Student: The target is an ArsC family protein from Alphaproteobacteria, and the site is a largely helical surface bordered by loops and a strand. The binder is an antibody Fv.

Target: MSMAATMKNNLTIYALKTCDSSKKAISSLRVAGHEVLVVDVRADGVSDDLLASWLALHGADVMINRKSTTWRNFDEATKAESPLALLRAHPTLMKRPVIVDGDHVHVGWGKDVQTAFSI

Starting design: VH: QVQLVQSGAEVKKPGASVKVSCKASGYTSIAFLVNWVRQAPGQGLEWMGWIIPVVGLTNYAQKVQGRVTMTADTSTSTAYMDLRSLRSDDTAVYYCARQDYDSFGYETEVWGQGTTVTVSS VL: DIVMTQTPLSLSVTPGQPASISCKSSQSVLYKDGKIRLYWYLQKPGQPPQLLIYKLSNRASGVPDRFSGSGSGTDFTLKISRVEAEDVGIYYCMQRRQGPYTFGQGTKVEIK

Predicted starting complex, target first:
């Protein structure tokens, strides 16, 4: 008996085209039967309201990729700016992927996120 | 400095509903979350849920799931907690608490003064 | 649910002396960002709770440096290096690792 026929979610994934974690997430979720809309954060942007909500939900330590080349190239004054201002000005600083499933927002493609989708 | 002012004390009968408001004054960002916490007389603190007003996203404690609705009106900087089907063990002081970040990126949290809700026959 | 257990539940302290409050969680409160989602609050008599310490060891704005938070694993401690009269009240630890967010039972601190 297959249970997969009734489980189809419309997901929006915010990512960069070249991000390996995002590619793996997109592929895995499509194989699992989800409809996946991909938003290129550099090309399409992310609205201020969405960035603000993700920061409120997860916090700056989750949302800001401090291992990125973008972050490593900042001076200390820039690193001290507010998280929303940083993400607004520098889309490549955002932790990827961000997977929006209705009211649920997942960040990254770690074990916690894979478990949330039964993968 | 952000200040939270809550609505006044309420006396209710079992089965009624109560709606507590929590109005923010001062500087407000849009990247904040409002927790609702209650404290029964002589007891500790109990988390009821949170709302992210900019998008209306909520998360409720299972104990009150189905009886609580948290909403926000961003045009008036006011959050609301509506608790239905009141019971005597809902008698408590209800607090709103706003979690945000200051301009230096440090976590901040401000609490309202509390709203006493008394449920008695 | 993550159960938070505080000890002692009551504490009488001579002014100027140190105080220490233990908080134990029933499971890890370490989040995927590498931060421990452990918070401390003080509720002074007749007042709402106020944030003292966020994410294990960070003092909230305006909190004196005589307050410090520490811990590892599931064992956490709030220390007051020199208790003052204004420190009286009930201290709560809280986890925000996962919902429902949960508080310890509280520790009442009094001045002898």
């Amino acid at each position: 008996m297959s249970m997969a026929a009734t489980m189809k979610n419309n997901l929006t994934i915010y990512a960069l085209k070249t991000c390996d974690s995002s590619k793996k997430a997109i592929s895995s979720l499509r194989v699992a039967g989800h409809e996946v809309l991909v938003v290129d954060v550099r090309a399409d942007g992310v609205s201020d309201d969405l960035l603000a909500s993700w920061l409120a939900l997860h916090g700056a330590d989750v949302m800001i990729n401090r291992k990125s080349t973008t972050w490593r190239n900042f001076d200390e004054a820039t690193k001290a700016e507010s998280p929303l201002a940083l993400l607004r000005a520098h889309p490549t600083l955002m932790k990827r992927p961000v997977i929006v499933d209705g009211d649920h927002v997942h960040v990254g493609w770690g074990k916690d996120v894979q478990t949330a989708f039964s993968i | 400095q952000v200040q939270l002012v809550q609505s006044g004390a309420e006396v209710k009968k079992p089965g009624a509903s109560v709606k507590v408001s929590c109005k923010a004054s001062g500087y407000t960002s849009i990247a904040f979350l409002v927790n609702w916490v209650r404290q029964a007389p002589g007891q500790g603190l109990e988390w009821m849920g949170w709302i992210i007003p900019v998008v209306g996203l909520t998360n409720y404690a299972q104990k009150v799931q189905g009886r609580v609705t948290m909403t926000a009106d961003t045009s008036t900087s006011t959050a609301y907690m509506d608790l239905r089907s009141l019971r005597s063990d809902d008698t408590a002081v209800y607090y709103c608490a706003r979690q945000d970040y200051d301009s230096f990126g440090y976590e901040t949290e401000v609490w309202g003064q509390g709203t006493t809700v008394t449920v008695s026959s | 649910d993550i159960v938070m257990t505080q000890t002692p539940l009551s504490l009488s302290v001579t002014p100027g002396q140190p105080a220490s409050i233990s908080c134990k969680s029933s499971q890890s409160v370490l989040y995927k960002d590498g931060k421990i989602r452990l918070y401390w609050y003080l509720q002074k008599p007749g007042q709402p709770p106020q944030l003292l310490i966020y994410k294990l060891s960070n003092r909230a704005s305006g909190v004196p440096d005589r307050f410090s938070g520490s811990g590892s694993g599931t064992d956490f401690t709030l220390k007051i290096s020199r208790v003052e009269a204004e420190d009286v009240g009930i201290y709560y630890c809280m986890q925000r690792r996962q919902g429902p967010y949960t508080f310890g039972q509280g520790t009442k601190v009094e001045i002898k």

Tutor: Every structure and outcome here reflects a computed view of the interface, not a laboratory measurement. Numbering runs sequentially along each chain, and each design is compared with the template, the best one so far.

Student: How would heavy F32L with light K32R change engagement with the target?

Tutor: It weakens predicted engagement greatly. Heavy F32 only grazes target A56, but light K32 hydrogen-bonds to the target's V107 backbone and forms a salt bridge with its D112. Arginine keeps the charge, so shape may matter, though this design has no reliable pose and either change could be responsible.

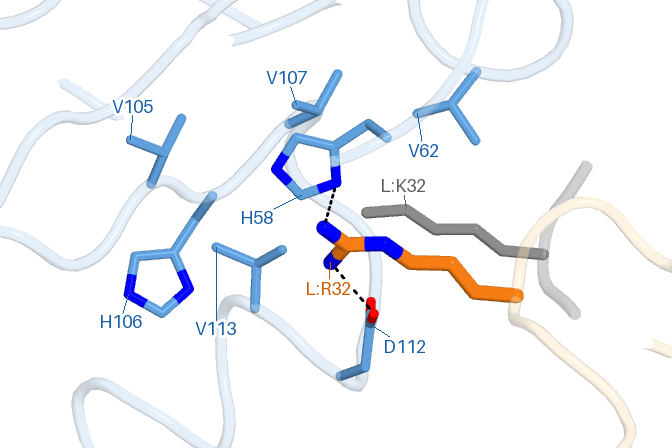
Light K32R near target V62, V107 and D112, with the old side chain gray, the new one orange and target residues blue. Only one of the repeated predictions is pictured each time, with dashes for its possible hydrogen bonds; only those that persist from model to model count as bonds in the text.

Student: If the template acquires heavy V54L and light Y31D, which way does binding move?

Tutor: Downward, the prediction says. Heavy V54 rests against target D49 and S53, and light Y31 against target V62. No dependable pose emerges, but leucine may crowd the helix, and aspartate is a poor partner for valine.

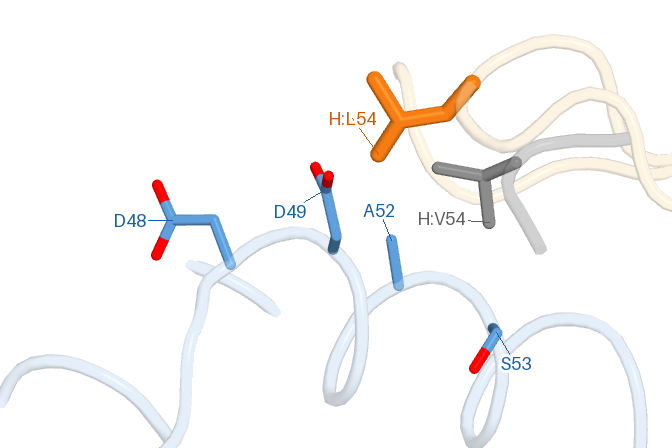
Heavy V54L beside target D49, A52 and S53.

Student: Suppose light L30V and light R96M are present. Is this a poorer binder?

Tutor: No, it is predicted to be a much better one, and it becomes the template. Neither position touches the target steadily, before or after, but light K32 now also lies against target V62 and V107. The changes may help seat its loop, CDR-L1, though their separate effects are unknown.

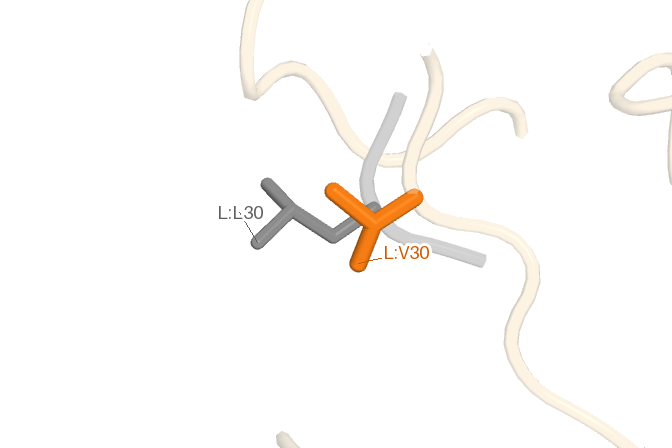
Light L30V, with no target residue close enough to draw.

Student: What's the verdict on heavy I30N with heavy L33F?

Tutor: Unfavorable: much weaker predicted binding. Heavy I30 covers target A52 and L84, while heavy L33 meets target A56. The new pose is uncertain, but asparagine plausibly suits that nonpolar patch badly, and phenylalanine may be too bulky.

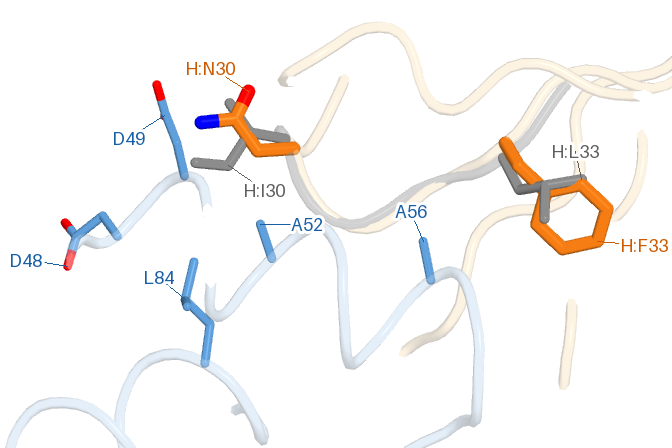
Heavy I30N and L33F near target A52, A56 and L84.

Student: Does heavy F32R with light K32V improve, impair or maintain binding?

Tutor: It is expected to impair it severely, and no trustworthy pose remains. Valine cannot supply light K32's hydrogen bond or salt bridge, while the arginine brings charge near nonpolar target A56. Either could hurt.

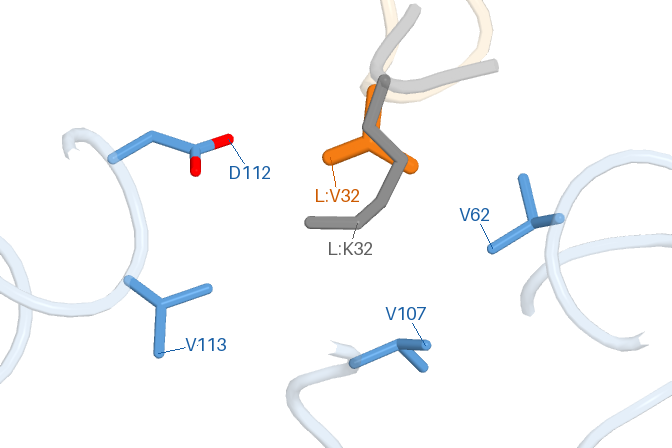
Light K32V beside target V62, V107 and D112.

Student: How does a design with heavy S103W, light R37L and light K55D compare with the template?

Tutor: As modelled, it binds far more weakly, with no clear placement. In the template, light R37 hydrogen-bonds to the target's H58 backbone, light K55 pairs with target D61, and heavy S103 brushes target A80. Leucine cannot make that bond, aspartate may repel D61, and tryptophan may not fit.

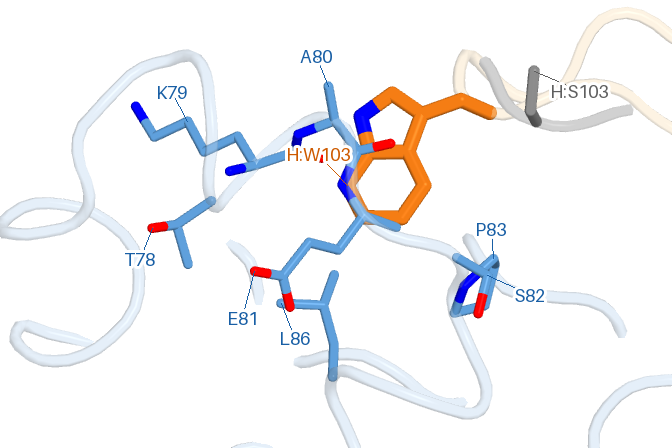
Heavy S103W laid onto the template's pose, near target A80, E81 and S82.

Student: What do heavy L57F and heavy S103D do to engagement?

Tutor: They leave predicted engagement about unchanged, so the template stays. Heavy F57 keeps the contact with target D103 and adds target L50 and V105, while the new aspartate finds no steady partner. Other gains may be offset by losses: heavy I52 leaves target A56 and L57, and heavy Y101 loses its hydrogen bond to the target's A60 backbone.

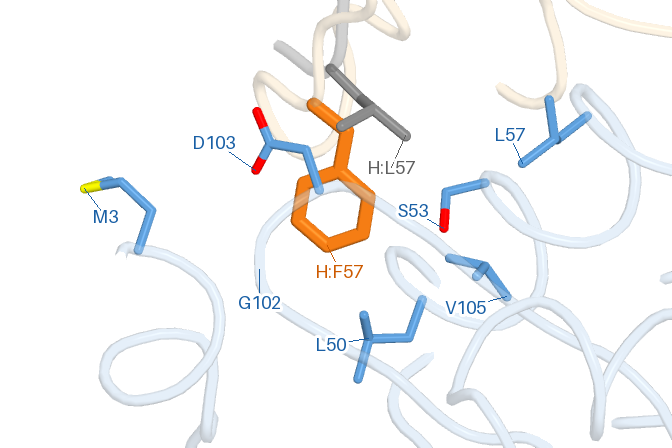
Heavy L57F near target L50, D103 and V105.

Student: With heavy F32K, heavy Y101I and light K55R, where would binding go?

Tutor: Sharply downward, by prediction. Isoleucine lacks the tyrosine hydroxyl for bonding to target A60, lysine puts charge near target A56, and arginine reshapes a partner of target D61. Without a settled pose, the cause stays open.

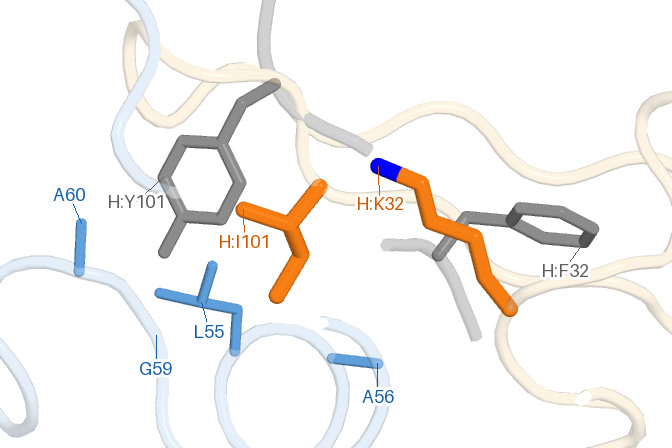
Heavy Y101I and F32K near target L55, A56 and A60.

Student: Would heavy A31F with light K32H make a poorer binder?

Tutor: Yes, a far poorer one is predicted, with no credible pose. Heavy A31 sits against target A52, where a ring may lack room. Histidine is shorter than lysine and mostly neutral, so it probably pairs less well with target D112.

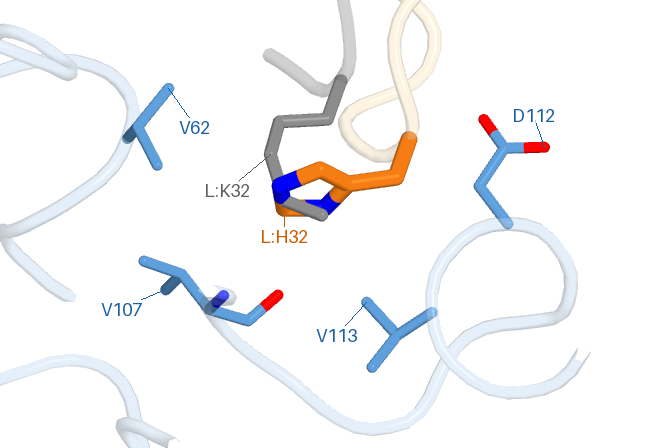
Light K32H beside target V62, V107 and D112.

Student: What's the verdict on heavy Y101A, light Y31E and light K35R?

Tutor: Favorable: much stronger computed binding, making this the template. The pose shifts. Heavy position 101 trades its bond to target A60 for packing against target L55 and A56. Heavy D102 now hydrogen-bonds to the target's S82 and L84 backbone, and leans on L84 too. Perhaps removing the ring lets CDR-H3 settle differently.

Meanwhile, light position 31 loses its contacts with target H58 and V62, and light position 35 loses a salt bridge to target D61. Light K32 slips off target V62 and V107, and light D33 is no longer close to the like charge of target D61.

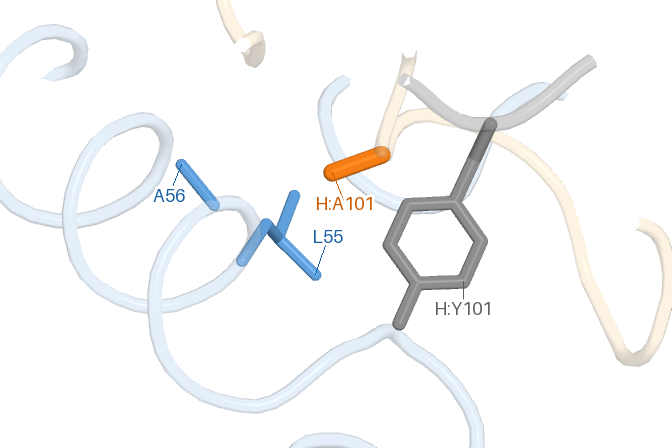
Heavy Y101A beside target L55 and A56, with the old binder laid onto the new pose.

Student: What's your estimate for heavy D102W with light K32L?

Tutor: They likely impair binding heavily, according to the prediction, and the pose is unresolved. Tryptophan probably cannot reproduce heavy D102's bonds to target S82 and L84, and leucine removes the positive charge beside target D112.

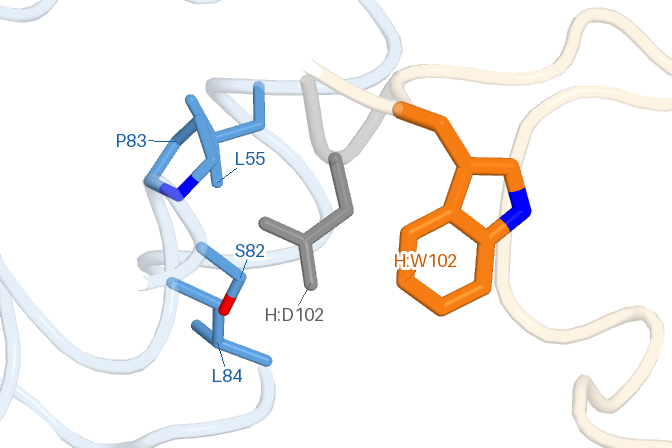
Heavy D102W laid onto the template's pose, near target S82, P83 and L84.

Student: How does the design with heavy A101Y, heavy F104W and light R35N bind?

Tutor: More weakly than the template, as computed. The tyrosine still meets target L55 and A56. The tryptophan keeps heavy F104's contacts with target A60, I64, R66, W71, P83 and L86, adding hydrogen bonds to the target backbone at K79 and E81. Light position 35 loses only glancing contacts. These contacts don't explain the decline.

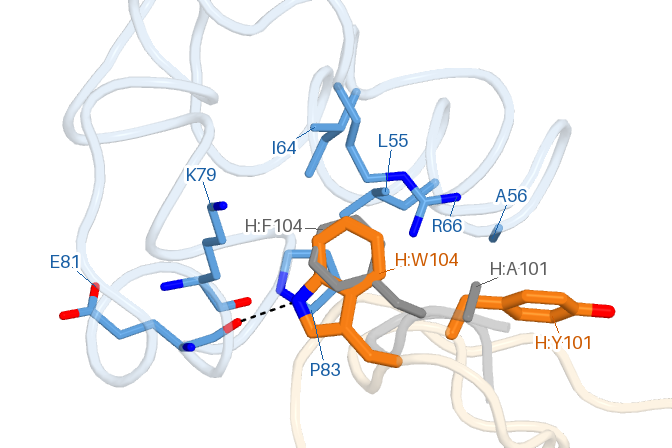
Heavy F104W and A101Y among target L55, A56, I64, R66 and P83.

Student: How would heavy I30V and heavy V55Y affect engagement?

Tutor: They greatly weaken modelled engagement. Heavy I30 spans target D48, A52 and L84, and heavy V55 fits against target D49 and S53. Valine may fall short at the first spot and tyrosine overfill the second, but there is no firm pose to check.

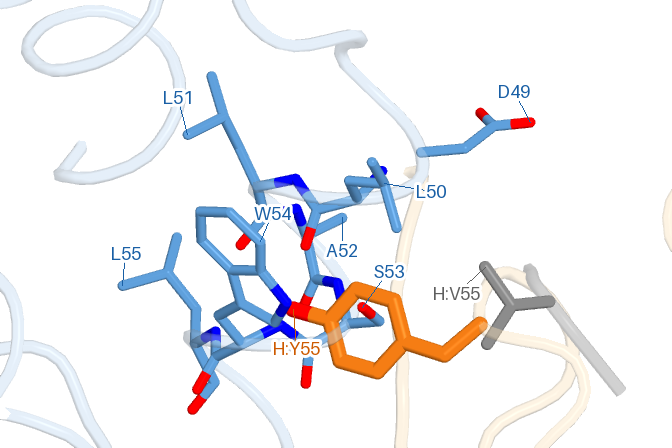
Heavy V55Y laid onto the template's pose, near target D49, L50 and S53.

Student: If the template takes light E31Y and light R35K, which way does binding move?

Tutor: Upward, in the prediction, and this becomes the template. Both changes restore starting residues. Light Y31 hydrogen-bonds to target H58 and lies against it and target V62, where glutamate has no steady contact. Light K35 regains the salt bridge to target D61 that arginine lacks, and light K32 again meets target V62 and V107. These gains seem to outweigh light D33's return toward target D61. The design differs from the template preceding heavy Y101A by that change alone, so the alanine accounts for the earlier gain.

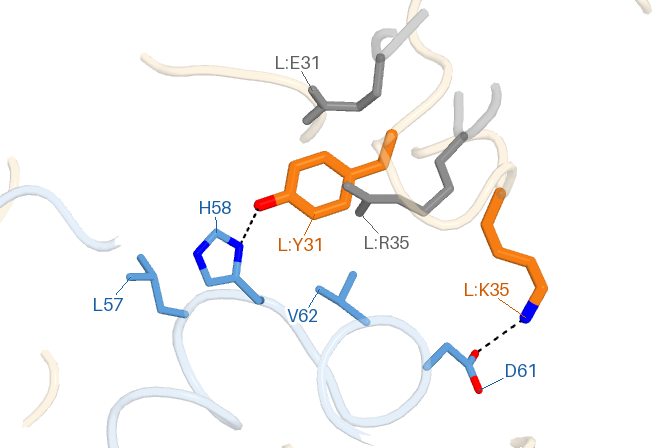
Light E31Y and R35K beside target H58, D61 and V62.

Student: Suppose heavy A31S and heavy L33N are present. Is the binder poorer?

Tutor: Yes, much poorer by prediction. Serine keeps the contacts with target A52 and L55, while asparagine swaps packing against target A56 for a hydrogen bond to its backbone. Heavy A101, heavy D102 and light Y31 each lose a packing contact too. Polar groups seem a bad trade on this nonpolar patch.

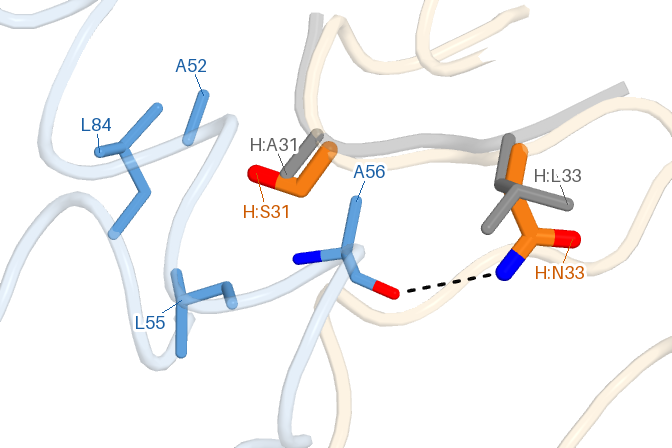
Heavy A31S and L33N near target A52, L55 and A56.

Student: Which design is best overall?

Tutor: The one carrying heavy Y101A, light L30V and light R96M. It has a confidently modelled interface and is predicted to bind far better than the start.

Its sequence: VH: QVQLVQSGAEVKKPGASVKVSCKASGYTSIAFLVNWVRQAPGQGLEWMGWIIPVVGLTNYAQKVQGRVTMTADTSTSTAYMDLRSLRSDDTAVYYCARQDADSFGYETEVWGQGTTVTVSS VL: DIVMTQTPLSLSVTPGQPASISCKSSQSVVYKDGKIRLYWYLQKPGQPPQLLIYKLSNRASGVPDRFSGSGSGTDFTLKISRVEAEDVGIYYCMQMRQGPYTFGQGTKVEIK

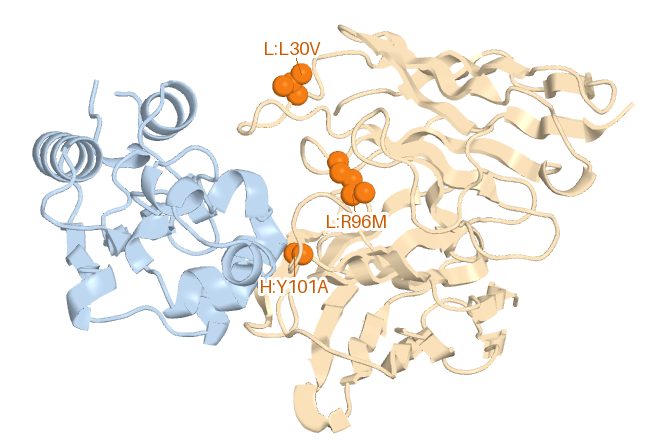
The final complex, with the target pale blue, the binder pale orange and side chains that differ from the start as orange spheres.

Student: So what does this target want from a binder?

Tutor: The predictions favor nonpolar side chains along the target's D48 to L57 helix: heavy I30, A31, L33, W50, I52, V54 and V55. In CDR-H3, they favor small heavy A101, with heavy D102 bonding to target S82 and L84, and aromatic heavy F104 nestled among target I64, W71 and P83.

On the light chain, they favor Y31 against target H58 and V62, lysines at 32 and 35 facing target D112 and D61 respectively, and R37 bonding to the target backbone. Light V30 and M96 appear to help indirectly, as a pair.

They disfavor designs that add polarity or much bulk against the helix, replace light K32, or put more acid near target D61. Those changes come in groups, so each individual warning is an inference.